# Editing a minibinder against a DUF5069 protein

The target was a DUF5069 domain-containing protein from Nitrospirota: MDQPYPRSPKALLGGIAHLGRFIDKIRLRHAGHIQDYNYITTGFDKYLIEFLGIDAQVFEQRVLAGGTDEELLAWVKANGKPVTDAEIRLFSRNLLKSEPKDDAARQRFRGRLQEIATKRGVPVSALPVVTTWADVIELDEGRLQP

The starting design was a 64-residue minibinder: PFAHIYRIFALLINGKLDKETGMQHYLRFLARYGRSGDPEAKALVHQARRVLRILDAPSKDYDN

Computed backbone of the complex, before any changes:
């Protein structure tokens, strides 16, 4: 069975949330999948790129040239700005616990839940309760357990 | 004199302090020590700026 989703943003690579997912997103997008996903210029992709201090286009080309997670992590450490393990823990926690902060963001959050509910053919009230952006991703991609 | 800010960092990384309160503690630290010649204060000022940049990022939008 074909699995079209990138790995969870919760999956750590070198302790870094979202890095594994971003690698998967690059590969999937260039294989013709997930064309409607946010990509590089916004969201978790943008925040990860900025935290690591890497050039997005250069990293994209490095991922497409192949390699293991460990090789790509080593590339990130060699080509990004220095970060400590404590900074990585703080970044990863902050990213994964991120919630809508204002009324506009909360409205977009509710709208995304409605889209998921519509896709499933159920009312929003039948969805598991989620409060973070990362868990909206998990819900949408079928990784959130009831 | 720096015990407080070390405690704030520990609370943040263990999820025991909300980021808004943590950011305010770091902003107050920068206001007091941002021009200090003390080597430990200089190192903590550098850390404070990095922490504030991390905490200010990805709070606003959905990402898939």
């Amino acid at each position: 069975m074909d699995q079209p989703y990138p790995r969870s943003p919760k999956a750590l690579l070198g302790g870094i949330a979202h890095l594994g997912r971003f690698i998967d997103k690059i590969r999937l997008r260039h294989a013709g999948h997930i064309q409607d996903y946010n990509y590089i210029t916004t969201g978790f992709d943008k925040y990860l790129i900025e935290f690591l201090g890497i050039d997005a286009q250069v990293f994209e080309q490095r991922v497409l040239a192949g390699g293991t997670d460990e090789e790509l992590l080593a590339w990130v450490k060699a080509n990004g700005k220095p970060v400590t393990d404590a900074e990585i823990r703080l970044f990863s926690r902050n990213l994964l616990k991120s919630e809508p902060k204002d009324d506009a963001a909360r409205q977009r959050f509710r709208g995304r839940l409605q889209e998921i509910a519509t896709k499933r053919g159920v009312p929003v009230s039948a969805l598991p309760v989620v409060t973070t952006w990362a868990d909206v991703i998990e819900l949408d991609e079928g990784r959130l357990q009831p | 004199p720096f015990a407080h800010i070390y405690r704030i960092f520990a609370l943040l990384i263990n999820g025991k302090l909300d980021k808004e309160t943590g950011m305010q503690h770091y902003l107050r630290f920068l206001a007091r020590y941002g021009r200090s010649g003390d080597p430990e204060a200089k190192a903590l000022v550098h850390q404070a700026r990095r922490v504030l940049r991390i905490l200010d990022a990805p709070s606003k939008d959905y990402d898939n």

All structures and binding outcomes here came from computation, and none was measured.

The site combined a hydrophobic patch (target F51, L90 and F91) with many charged residues. The binder's third helix met the patch through V51, I54 and L55, while its first helix lay against target A86 and L90. Its C-terminal tail ran past target Y47, R108 and W133 to reach R21, Y37 and N38.

Each mutant was built from, and compared with, the best design so far, called the working design. Edited positions always belong to the binder.

## K to D at position 60

With K to D at position 60, in the tail, the modelled interface improved. The lysine had only brushed the target, whereas the aspartate rested against target K101 and A105 and hydrogen-bonded to the K101 backbone. An acid probably suited the nearby target K101 and R108, despite the like charge of target D102. The edit was kept.

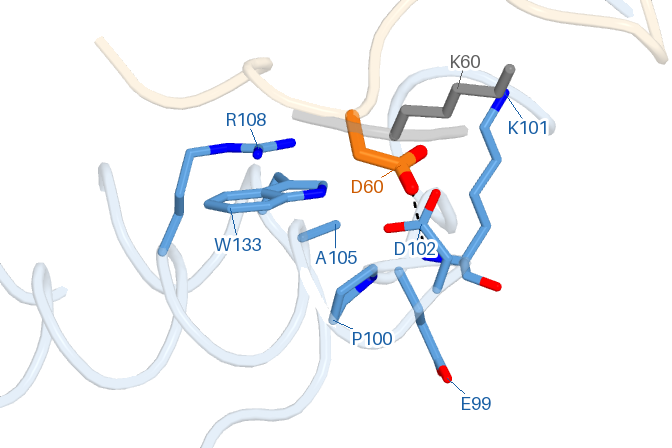
K to D at position 60 near target K101, D102 and A105, with the old side chain gray, the new one orange and target residues blue. The close-ups each come from a single predicted structure, whose polar contacts are dashed; the text goes by what most predictions agree on, which may be fewer bonds.

## R to Q at 53, A to I at 57, S to N at 59

This mutant combined R to Q at position 53, A to I at 57 and S to N at 59, and it underperformed in silico. On helix 3, Q53 removed a positive charge near target K81. In the tail, I57 added target F91 to its Y47 contact, and N59 reached target S98. However, a backbone hydrogen bond to target Y47 passed from binder I54 to P58, perhaps reflecting a less favorable seating of the helix end.

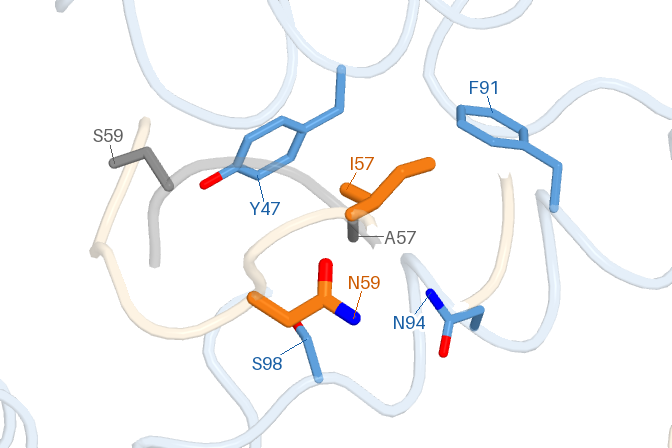
A to I at 57 and S to N at 59 near target Y47, F91 and S98, with the old binder laid onto the new pose.

## I to S at 13, L to D at 55, S to D at 59

Computed binding went down sharply with I to S at position 13, L to D at 55 and S to D at 59. No reliable binding arrangement emerged. Binder I13 and L55 had both touched target L90, while S59 had no steady partner. Placing a charge against that leucine may have been costly, though the edits were not separated.

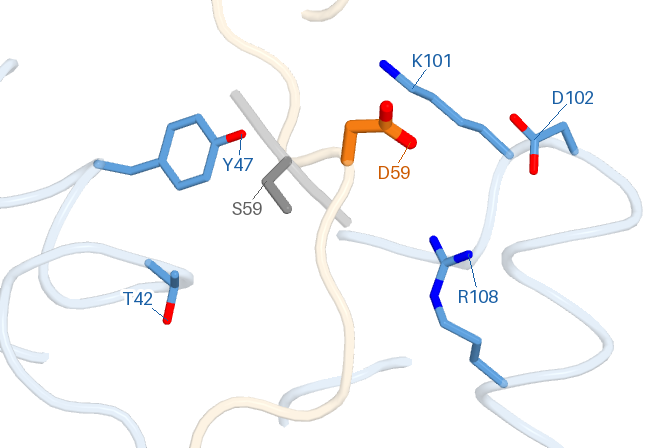
S to D at position 59 near target Y47, K101 and D102.

## F to R at 9, R to E at 53, I to G at 54

Together, F to R at position 9, R to E at 53 and I to G at 54 underperformed badly in silico, leaving the binder's placement uncertain. F9 had covered target A86, and I54 had nestled among target F51, E87, L90 and F91. Glycine has no side chain to fill that space, a likely contributor.

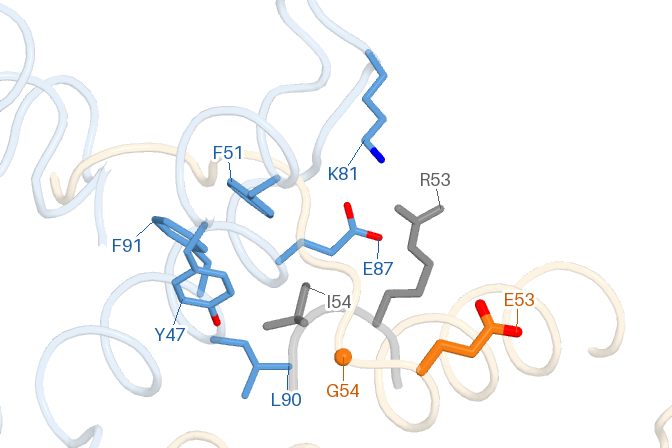
R to E at 53 and I to G at 54 near target F51, K81 and F91, with the mutant laid onto the earlier pose.

## G to W at 15, I to N at 54, D to F at 63

After G to W at position 15, I to N at 54 and D to F at 63, the modelled interface deteriorated greatly, and the binder could not be placed with confidence. The edits put bulk in a loop beside target R93, a polar amide at the hydrophobic patch, and a ring where D63 had paired with target R112. This mutant alone could not apportion the damage.

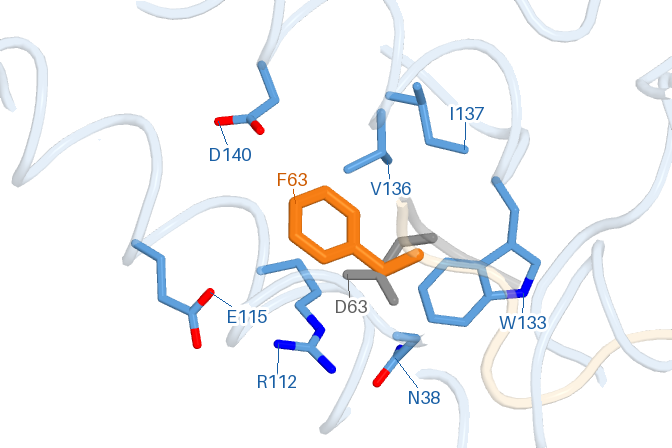
D to F at position 63 near target N38, R112 and W133.

## D to E at position 60

D to E at position 60 left computed binding about the same. The longer acid still touched target K101, trading the hydrogen bond there for a backbone bond to target W133. Either acid seemed acceptable, and D60 stayed.

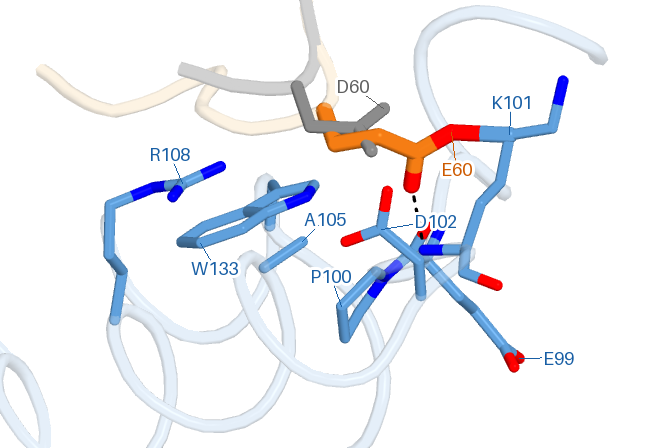
D to E at position 60 near target K101 and W133.

## I to D at position 13

The mutant with I to D at position 13, on helix 1, outperformed the working design in silico. Isoleucine had leaned on target L90. Aspartate instead formed a salt bridge with target R89, and the backbones of binder L12 and D13 bonded to target R93. These arginines apparently offered more than the lost hydrophobic contact had, and D13 was carried forward.

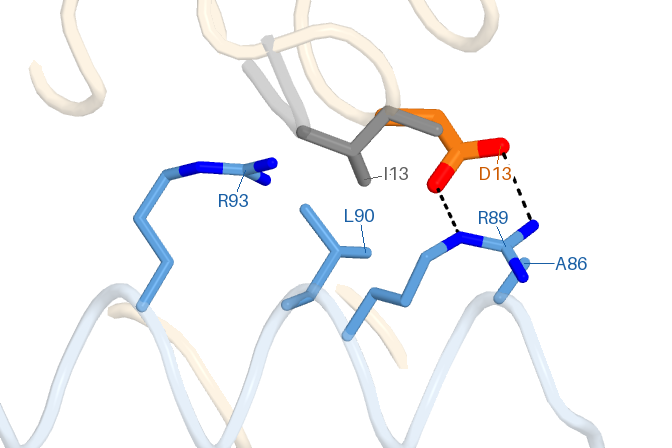
I to D at position 13 near target R89, L90 and R93.

## K to I at 19, D to R at 60, N to L at 64

Combining K to I at position 19, D to R at 60 and N to L at 64 sent computed binding far down. On helix 2, I19 touched target N94 without the lysine's hydrogen bond. R60 lost contact with target K101, and L64 gave up backbone bonds to target R21 and K25 while settling against I137. Both the charge reversal and the displaced tail end plausibly hurt.

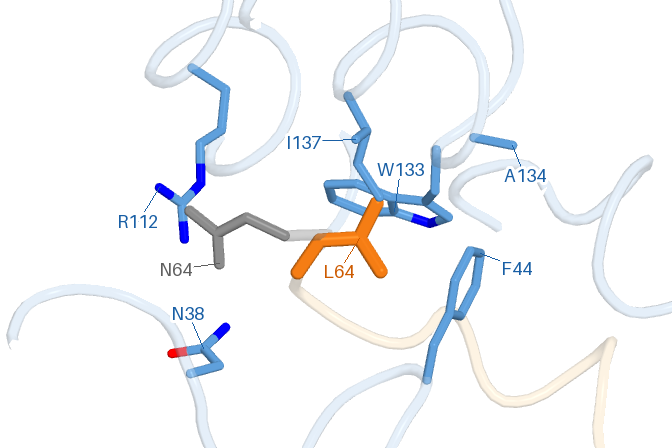
N to L at position 64 near target N38 and I137, with the old binder laid onto the new pose.

## D to F at position 63

On its own, D to F at position 63 left the modelled interface about as good as before. The ring lost the salt bridge to target R112 but kept touching it, and spread across target W133, V136, I137 and D140. The new packing seemingly offset the lost charge pair, and the working design kept D63.

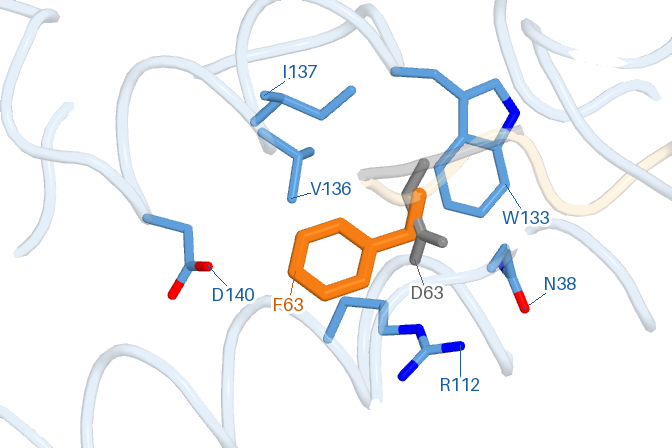
D to F at position 63 among target R112, W133, V136 and I137.

## Q to A at position 24

Computed binding held steady with Q to A at position 24. Neither residue made a lasting target contact from this spot on helix 2, and the edit was not kept.

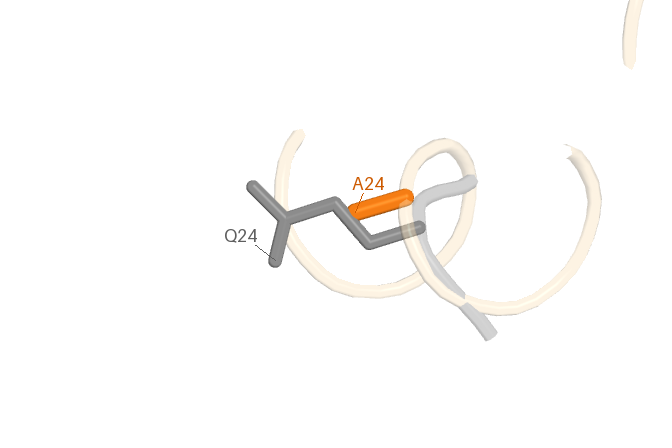
Q to A at position 24, with no target residue close enough to draw.

## Y to W at position 62

Y to W at position 62 made little difference in silico. Both rings lay against target G43 and W133, although tryptophan missed F44. Either aromatic appeared to serve this part of the tail, and Y62 remained.

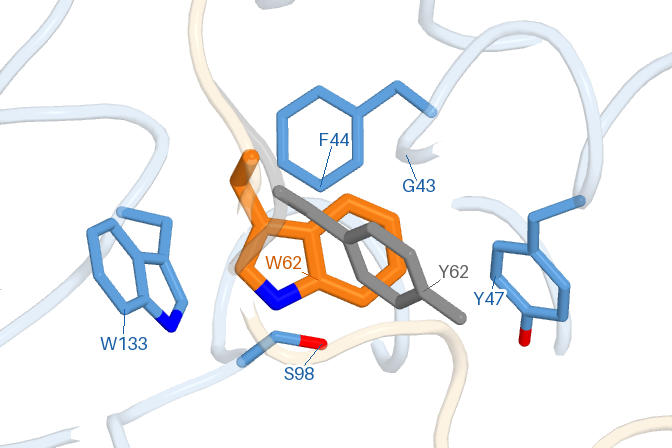
Y to W at position 62 near target G43, F44 and W133.

## K to G at position 19

With K to G at position 19, computed binding was essentially unchanged. The hydrogen bond to target N94 disappeared, suggesting that it contributed little. The working design retained K19.

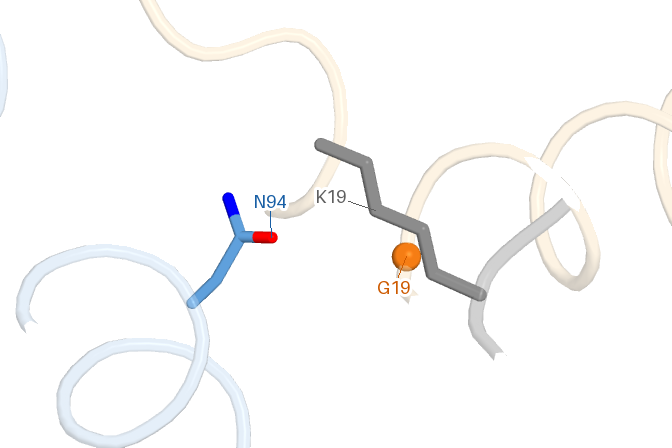
K to G at position 19 beside target N94.

## L to V at position 55

The modelled interface deteriorated severely with L to V at position 55, and no dependable pose remained. Leucine had rested against target N94, and against L90 in earlier designs. Valine is shorter and less comfortable in a helix, so reach or helix geometry may have mattered beyond hydrophobicity alone.

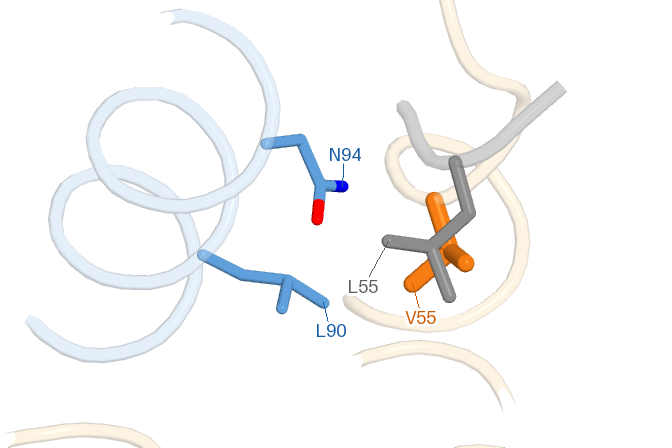
L to V at position 55 near target L90 and N94.

## I to A at position 54

I to A at position 54 underperformed by a wide margin in silico. Alanine still touched target F51 and F91 but lost E87, L90 and the backbone bond to Y47. The patch seemed to need a large hydrophobic side chain, consistent with the earlier mutants carrying glycine or asparagine here.

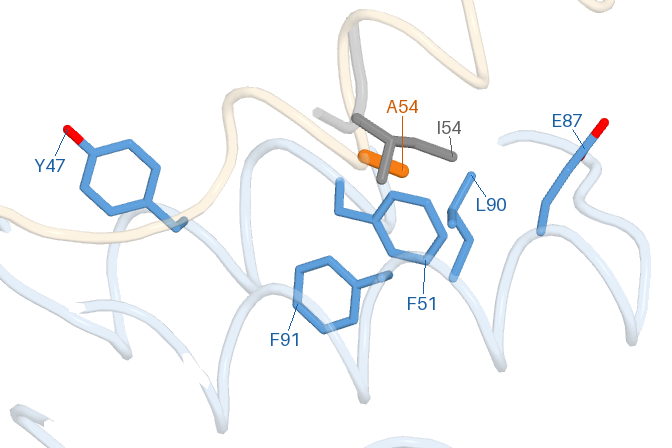
I to A at position 54 among target F51, E87, L90 and F91.

## N to D at position 64

Computed binding went down with N to D at position 64. Asparagine had held the binder's end against target Y37, bonding to the target N38 backbone and, through its own backbone, to target R21 and K25. Aspartate made no lasting contact, possibly because its side chain cannot donate a hydrogen bond.

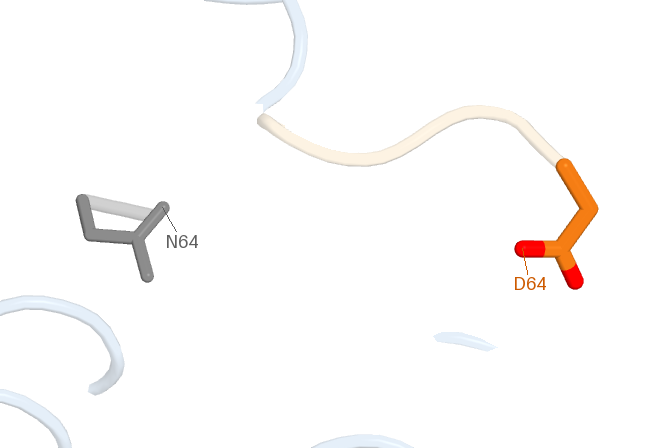
N to D at position 64, with the old binder laid onto the new pose and no target residue close enough to draw.

## D to L at position 63

D to L at position 63 roughly matched the working design in silico and was not adopted. Leucine left target N38 and R112 for G43. Binder Y62 picked up target R112, V136 and D140, which may have compensated.

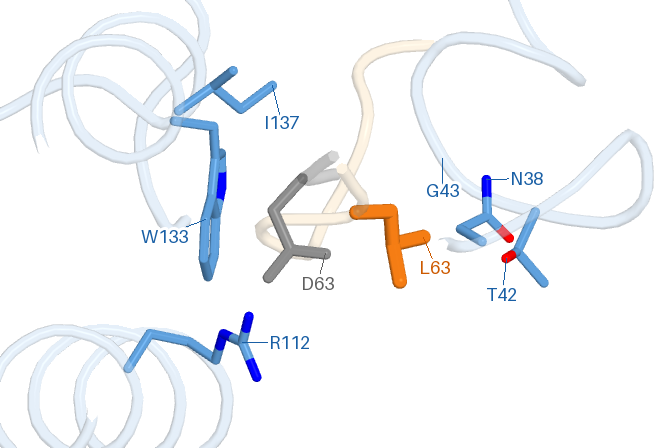
D to L at position 63 near target N38, G43 and R112.

## L to S at 12, K to L at 19, D to M at 60

With L to S at position 12, K to L at 19 and D to M at 60, the modelled interface deteriorated steeply. The binder shifted, and its residues 12 and 13 lost their backbone bonds to target R93. L19 lay against target R93 and N94, while M60 moved from target K101 to F44, Y47 and S98. The new contacts apparently could not replace the old arrangement, though no single edit could be blamed.

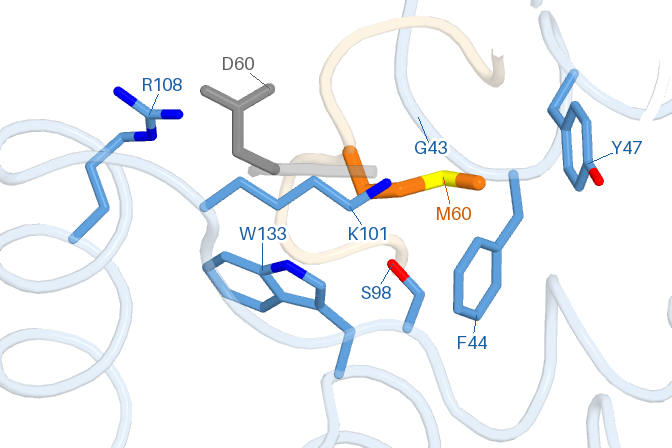
D to M at position 60 near target F44, Y47, S98 and K101.

## F to Y at 9, L to M at 12, D to F at 63

Computed binding went up with F to Y at position 9, L to M at 12 and D to F at 63, and all three were kept. On helix 1, Y9 still touched target A86 but no longer L90, and M12 preserved the backbone bond to target R93. F63 again covered target W133, V136 and I137. Since that edit had been neutral alone, the contacts did not clearly explain the gain.

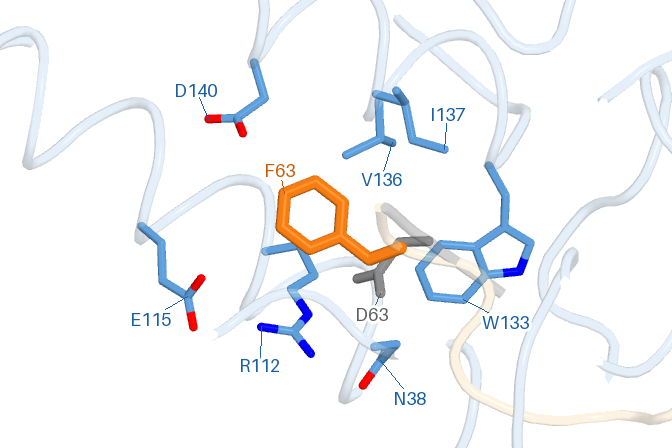
D to F at position 63 near target R112, W133, I137 and D140.

## M to L at 12, K to A at 19, Q to A at 24

M to L at position 12, K to A at 19 and Q to A at 24 together performed on a par with the working design in silico, and none was adopted. L12 kept the backbone bond to target R93, while A19 only grazed target N94. Methionine therefore seemed dispensable at position 12.

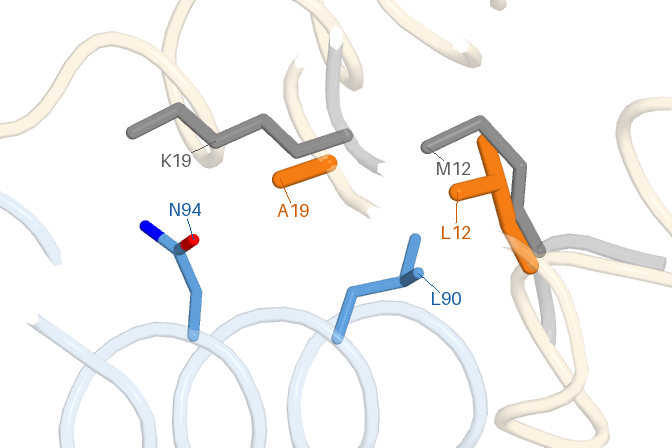
M to L at 12 and K to A at 19 near target L90 and N94.

## What this target wants from a binder

The best design carried Y9, M12, D13, D60 and F63. It far outperformed the start in silico, with a confidently predicted interface.

Its sequence was: PFAHIYRIYALMDNGKLDKETGMQHYLRFLARYGRSGDPEAKALVHQARRVLRILDAPSDDYFN

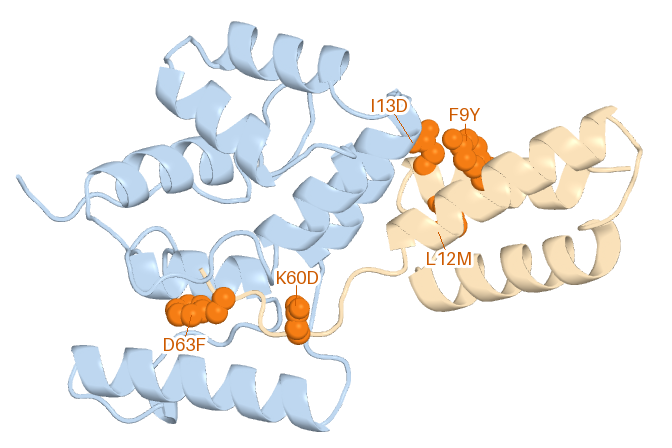
The final complex, with the target pale blue, the binder pale orange and side chains that differ from the start as orange spheres.

The predictions favored a hydrophobic anchor on helix 3, with binder I54 against target F51, L90 and F91, and binder L55 against target L90 and N94. Beside it, they favored aspartate at position 13 facing target R89, with backbone bonds to target R93.

In the tail, they favored an acid at position 60 and asparagine at 64, next to target R21, K25 and N38. Position 62 accepted either Y or W. Position 63 accepted D, L or F, with F part of a gain only alongside Y9 and M12. Positions 19 and 24 tolerated smaller residues.

The clearest things to avoid were shrinking I54 or L55 and replacing N64 with an acid. Even these modest edits lowered predicted binding.